# Minibinder design against a Litoreibacter Mrp-family ATPase

The target was the Fe-S cluster-containing, Mrp-family chromosome partitioning ATPase from Litoreibacter.

Target sequence: MEHIPNTDELLRAAQRESTQGTDPVSSTPISDPSKSWLRLTETTLDPVALSRHHIKSAKPSPQSAPYDQLRTRMLSHMRAAGHKRVAITAPTRGCGSSTVTANLALSLARQSDLRVMVLDLNLRHPSLIRLFDLHAAGPRFSVLLGHRRNFDSTCLRIGDNLGLSLNPTPMDDAAERLAHAKTAALLDHIDRDFAPDITLLDLAALSPMDDAVAGLALADCALLVARADVSTRADVDIAERTIAEHSTCLGVVLNGCRHHGKGGA

Starting minibinder: MKKKRKYFIIEDLVELSDVASYLLENFGVGFYEVDGKEKAVYLTDDGRFQFPDADKEEFAAYLAKKLKKFEEK

This is the structural model for those sequences.
């Protein structure tokens, strides 16, 4: 269905390379991430639409400052551990974890020397395309997990250093798709060919479905977004144990007191 | 042994100190400072995370209960 090398084509290519007798030069060149980023379709974000969705971190401001500090603390912890992939999840639905992901992504991207990749892996209930107010042709992530040409042709670049792989269409088989070997292969392709300094994985809530658990295996670490006046310590305890079984919890982001009436997403 | 849980308060954007996180986890209230002003996060009786600005009456009652237990020692 996707037109780029299937298993047989890859095997035949490997066979041709192995039968070439003389090899006075190095083999295949190492991928150049700068070229990979330039091939991504560029788009822009509408500041008015971002504001409607409580995405305030495109410019430094008092409203972006909470996310700028979270960015700095998160980078410090991740760099110390050699982590590059961070999952953003929540104990239960409605804690605003995707809003945190979107604001963190924009805050990180203001550091022009960072390559930032964002994947919407909340496949059952994708929301980042709505929060960024972007339209995309067809399902980006569900068409061919692990098929790099579909990723390369559908991922959007904002400015020079932010990549957004978003999903327009919900999927009922989210956990199964996240657990598939092709999904892990896609993340390896992104690491290799795009070399992001940080990859944000926007996951579903950890309860009640197992979608997010399937996604945690793809991450080096996770942030747990809890919501004031909704989330309990017991909710956080259960979620943190679940994260610890598959990854490393960086901490709990307590969200929402001042945003409760307006920002509850 | 118990892991120390790190808390990031998104609205004030503070990583709680180890002491504040310990107090929140074990005694139900943690204090922190923003711009020289002391603030708090607490656990309600039913275990919800809450900030004093959201429900000042509930927090005041919670503090009075905690202080009474301390004084009874």
């Amino acid at each position: 269905m996707e037109h780029i090398p299937n298993t047989d084509e890859l095997l035949r290519a490997a066979q041709r390379e192995s039968t070439q007798g003389t090899d006075p030069v190095s083999s295949t060149p190492i991928s150049d991430p700068s070229k990979s980023w330039l091939r991504l379709t560029e788009t822009t974000l509408d500041p008015v639409a971002l504001s409607r969705h409580h995405i305030k971190s495109a410019k430094p401001s008092p409203q972006s400052a909470p996310y700028d500090q979270l960015r700095t603390r998160m980078l410090s912890h991740m760099r110390a551990a050699g982590h590059k992939r961070v999952a953003i999840t929540a104990p239960t639905r409605g804690c605003g974890s995707s809003t945190v992901t979107a604001n963190l992504a924009l805050s990180l991207a203001r550091q022009s020397d960072l390559r930032v990749m964002v994947l919407d892996l909340n496949l059952r209930h994708p929301s980042l395309i709505r929060l960024f107010d972007l339209h995309a042709a067809g399902p980006r992530f569900s068409v061919l997990l692990g098929h790099r040409r579909n990723f390369d042709s559908t991922c959007l670049r904002i400015g020079d250093n932010l990549g957004l792989s978003l999903n327009p269409t919900p999927m009922d088989d989210a956990a199964e798709r996240l657990a598939h070997a092709k999904t892990a292969a896609l993340l390896d392709h992104i690491d290799r060919d795009f070399a992001p300094d940080i990859t944000l994985l926007d996951l579903a809530a950890l309860s009640p479905m197992d979608d997010a658990v399937a996604g945690l295996a793809l991450a080096d670490c996770a942030l747990l977004v809890a919501r004031a006046d909704v989330s309990t310590r017991a909710d956080v305890d259960i979620a943190e144990r679940t994260i610890a079984e598959h990854s490393t919890c960086l901490g709990v982001v307590l969200n929402g007191c001042r945003h409760h009436g307006k920002g509850g997403a | 042994m118990k892991k120390k849980r790190k808390y990031f308060i998104i609205e004030d954007l503070v990583e709680l100190s180890d002491v504040a996180s310990y107090l929140l986890e074990n005694f139900g209230v943690g204090f922190y400072e923003v711009d020289g002003k002391e603030k708090a996060v607490y656990l309600t009786d039913d275990g919800r995370f809450q900030f004093p600005d959201a429900d000042k009456e509930e927090f005041a009652a919670y503090l009075a209960k905690k202080l009474k237990k301390f004084e009874e020692k």

Every structure and binding outcome described here was computed, and none was measured.

## The surface around target Leu254 and Arg233

The first variant, V41F, enlarged a valine on binder strand 4 that only grazed target Leu254. Predicted binding was weaker, and the starting design remained the template. No reliable complex emerged, perhaps because the ring did not fit where the valine had been.

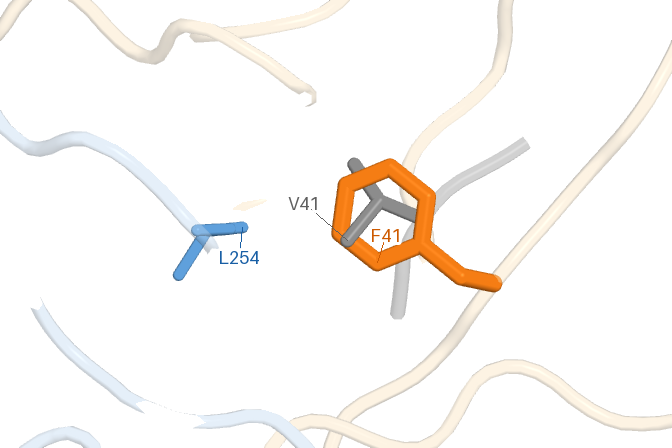
V41F beside target Leu254, with the old side chain in gray, the new one in orange and the target in blue. In every panel, a dashed line is a polar contact in that particular model; only those that persist from model to model count as bonds in the text.

F51V replaced a binder loop phenylalanine that rested against target Ala228. Predicted affinity fell sharply, and the binder could not be placed with confidence. Valine is also hydrophobic, but probably lacked the reach to cover this patch.

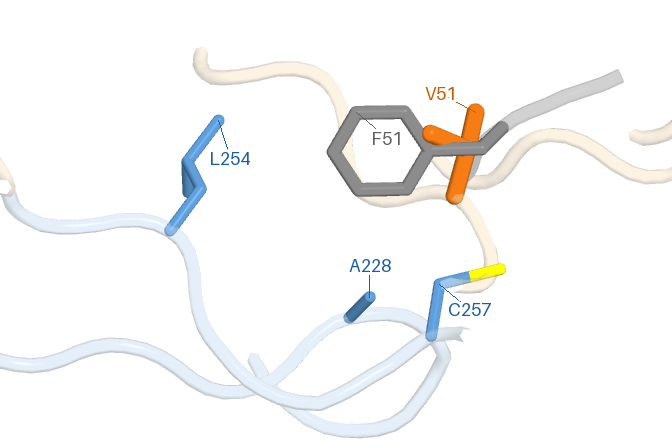
F51V overlaid on the template's pose, with target Ala228, Leu254 and Cys257.

Y7V+F49I exchanged two binder aromatics for branched aliphatic residues. Tyr7, on strand 1, touched target Val252 and Leu254. Phe49, on strand 5, made backbone hydrogen bonds with target Asp229 and Ser231 and lay against Thr232, Arg233, Val236 and Leu254. The pair came out far behind in the prediction, with no dependable binding mode. Lost aromatic packing was a plausible cause, though neither substitution was tested alone.

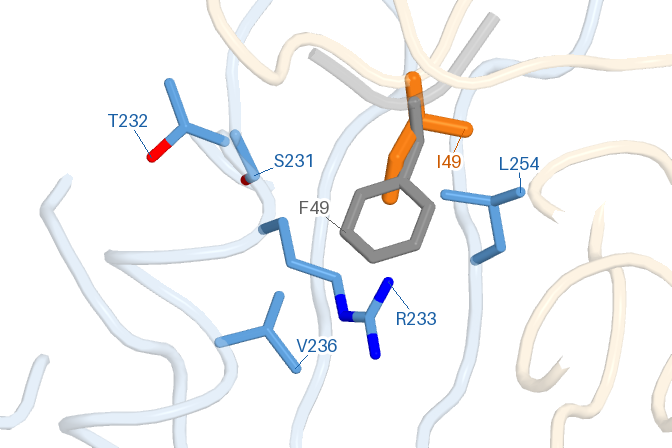
F49I among target Ser231, Thr232, Arg233, Val236 and Leu254.

E25F changed a glutamate on binder helix 1 that sat near target Asp237 and held Arg233 through a salt bridge, packing and a hydrogen bond involving backbone. It was computed to be strongly unfavorable and left the pose uncertain. Pairing with the arginine apparently mattered more than relieving any repulsion from the aspartate.

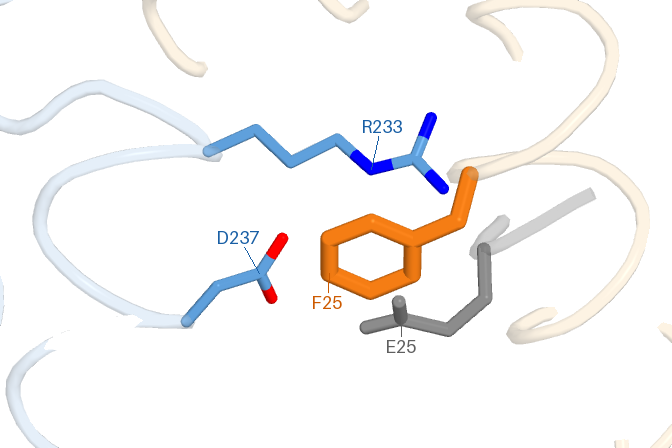
E25F next to target Arg233 and Asp237.

F49Y added a hydroxyl to the binder ring lying against target Thr232, Arg233, Val236 and Leu254. Predicted affinity rose, and this variant became the template. Tyr49 kept those contacts and both backbone bonds, and also packed against target Ser231. Tyrosine probably suited a site where a hydrophobic surface met a polar rim.

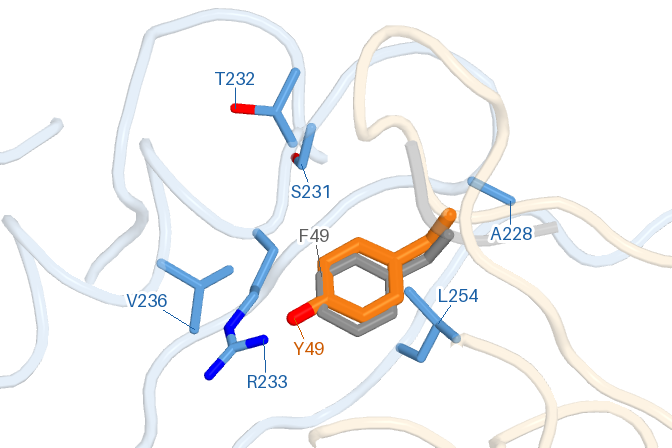
F49Y surrounded by target Ala228, Ser231, Thr232, Arg233, Val236 and Leu254.

## The patch between target Tyr67 and Val253

I10L altered a binder loop residue that touched target Pro66, Tyr67 and Val253 and shared a backbone hydrogen bond with Leu254. Predicted binding was stronger, so the substitution joined F49Y in the template. Leu10 retained these contacts and reached target Asn255, while binder Arg5 no longer sat close to the like-charged target Arg233. Moving the side-chain branch outward may have improved the fit, but Ile10 had also touched Asn255 in the starting design, so that contact was an incomplete explanation.

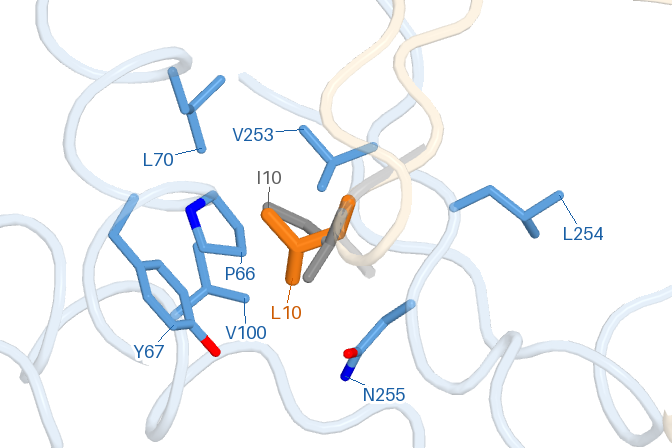
I10L with target Pro66, Tyr67, Val253, Leu254 and Asn255 among its neighbors.

## Along target Ala228 to Arg233

F51V was tried on this template, where binder Phe51 contacted target Ala228, Leu254 and Cys257. It was expected to reduce affinity greatly and gave no trustworthy pose. A short side chain presumably could not span those residues as the ring had.

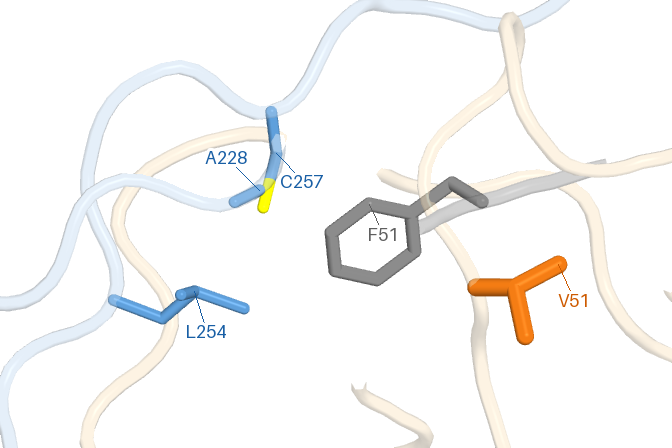
F51V near target Ala228, Leu254 and Cys257.

L43I+G47S changed two binder residues adjoining target Arg233: Leu43, on strand 4, leaned against it, and Gly47, on strand 5, bonded to it backbone to backbone. Predicted binding was much weaker, and the complex was poorly defined. Branching nearer the backbone or adding a side chain at the glycine could each have crowded the site.

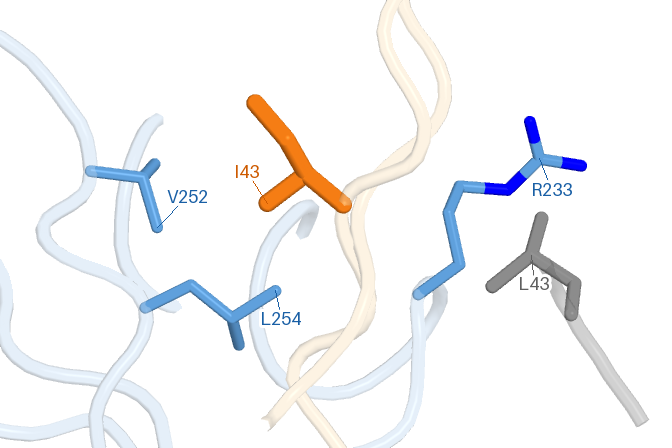
L43I superimposed on the template's pose, with target Arg233, Val252 and Leu254.

Y49W enlarged the binder tyrosine nestled against target Ser231, Thr232, Arg233, Val236 and Leu254. The variant came out behind in the prediction. Trp49 kept these neighbors but lost the backbone bond to Ser231. Binder Arg48 gave up its salt bridge with target Asp229, instead contacting Thr232 and the backbone of Val230, and binder Arg5 again approached target Arg233. The bulkier ring probably disturbed the alignment of strand 5.

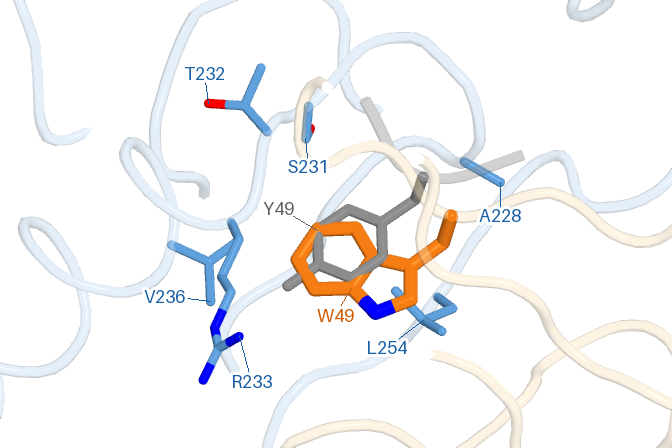
Y49W amid target Ala228, Ser231, Thr232, Arg233, Val236 and Leu254.

## The strand at target Val252 and its flanking loops

Y7A+F8L trimmed two aromatics on binder strand 1. Tyr7 touched target Val252, while Phe8 lay against Arg73 and paired with the backbone of Val252 and Leu254. Predicted affinity fell steeply, and no convincing pose was found. The rings may have supported the strand pairing, but their separate roles remained unresolved.

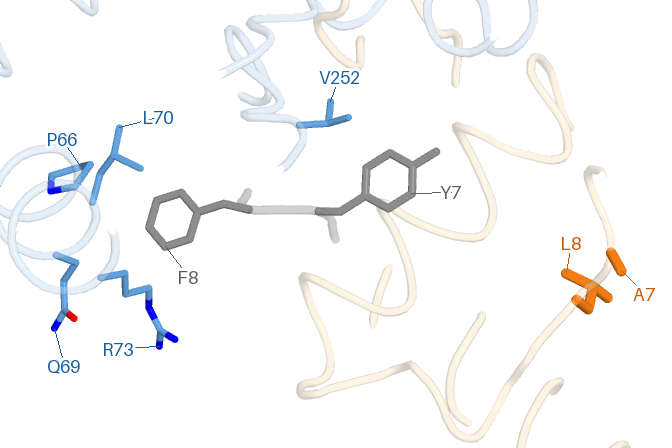
Y7A+F8L laid onto the template's pose, with target Pro66, Gln69, Leu70, Arg73 and Val252.

E11D+L13G shortened a binder loop glutamate touching target Cys257 and removed a strand 2 side chain touching target Ala65 and Pro66. The pair was computed to be favorable, and both substitutions entered the template. Asp11 and binder Phe51 now contacted target Gly256, Gly13 only brushed target Pro66 and Gln69, and binder Leu10 lost its contact with Pro66. These contacts did not readily explain the gain. The loop may have settled more comfortably, but neither substitution could be credited individually.

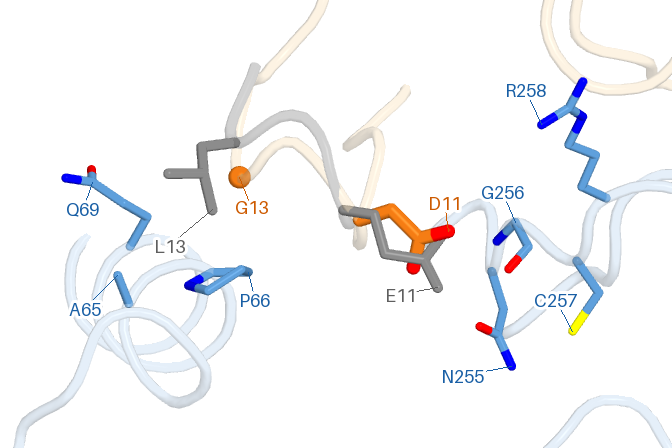
E11D+L13G with target Ala65, Pro66, Gln69 and Asn255 through Arg258.

F51V was then applied with binder Phe51 resting on target Ala228, Leu254 and Gly256. Predicted binding was far weaker, with no reliable placement. The same result on three templates suggested a lasting need for a large side chain here.

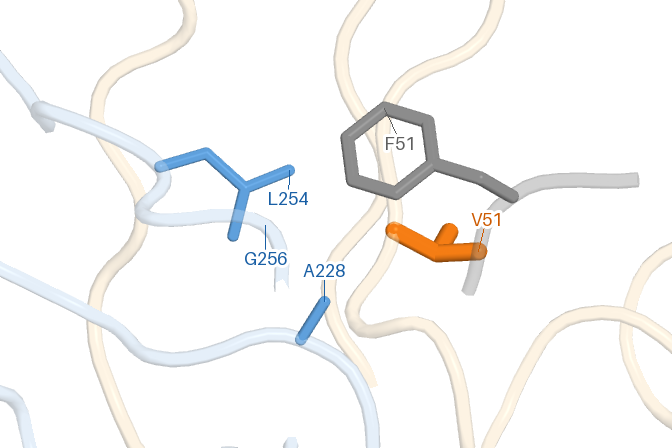
F51V overlaid on the template's pose, beside target Ala228, Leu254 and Gly256.

## The interface margins and the binder helices

L23N+G47D combined a change at binder Leu23, on helix 1 and without steady target contact, with one at Gly47, which bonded to the backbone of target Arg233. The variant was computed to be highly unfavorable, and its pose was uncertain. Asparagine may have weakened the binder's own packing, or aspartate may not have fitted at the glycine position despite the nearby positive charge.

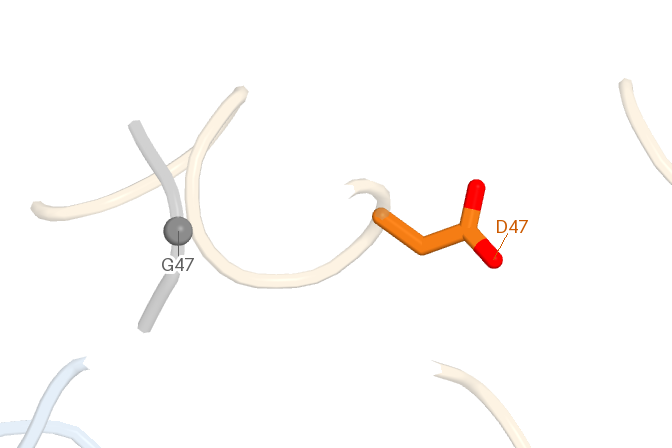
G47D superimposed on the template's pose, with no target residue near enough to draw.

E15A removed a carboxylate on binder strand 2 that formed a salt bridge with target Arg73. Predicted affinity was essentially unchanged, and the template kept Glu15. Ala15 still touched the arginine. The salt bridge apparently added little, as is common when water competes for both charges.

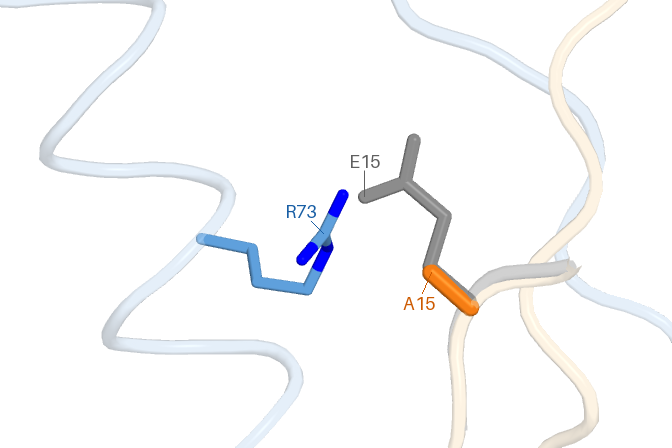
E15A beside target Arg73.

V19E+L67K placed charges on binder helices 1 and 2, at positions with no persistent target contact. The variant came out about level in the prediction and was not carried forward. Neither new residue engaged the target steadily, which probably accounted for the lack of change.

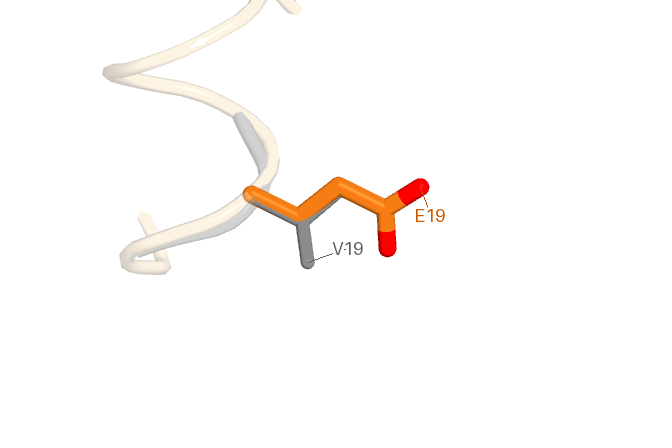
V19E, with no target residue close enough to be shown.

## What the predictions favor at this interface

The best design carried I10L+E11D+L13G+F49Y, and its predicted binding was far stronger than that of the starting design, with a confidently modelled interface.

Final sequence: MKKKRKYFILDDGVELSDVASYLLENFGVGFYEVDGKEKAVYLTDDGRYQFPDADKEEFAAYLAKKLKKFEEK

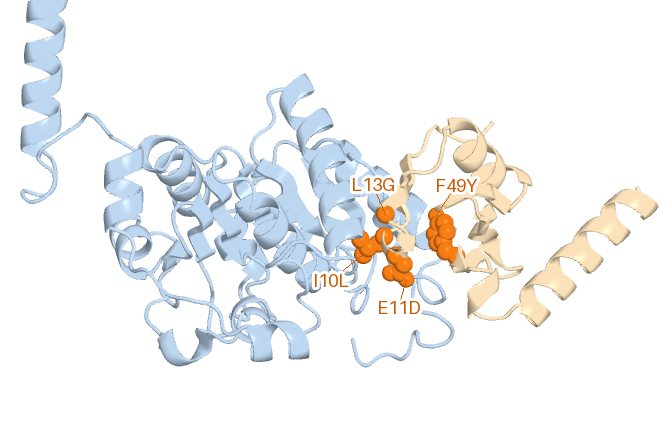
The final complex, with the target in pale blue, the binder in pale orange and the substituted side chains as orange spheres.

The predictions favored a binder that paired with the target backbone along two stretches. Binder Lys6, Phe8 and Leu10 bonded to target Val252 or Leu254, and binder Gly47 and Tyr49 bonded to target Asp229, Ser231 or Arg233.

Single substitutions gave the clearest side-chain preferences in the binder: leucine over isoleucine at 10, tyrosine over phenylalanine or tryptophan at 49, phenylalanine over valine at 51, and glutamate over phenylalanine at 25, facing target Arg233. Asp11 and Gly13 were favored as a pair. Paired variants also supported keeping the aromatics at 7 and 8, the leucines at 23 and 43, and Gly47, without isolating any of them. The salt bridges from binder Arg5 to target Asp237 and Glu240, and from binder Arg48 to target Asp229, were never tested directly.

The predictions argued against adding bulk at binder position 41, exceeding tyrosine's size at 49, shrinking the interface aromatics or removing the acid at 25. They tolerated alanine at 15 and the paired charges at 19 and 67.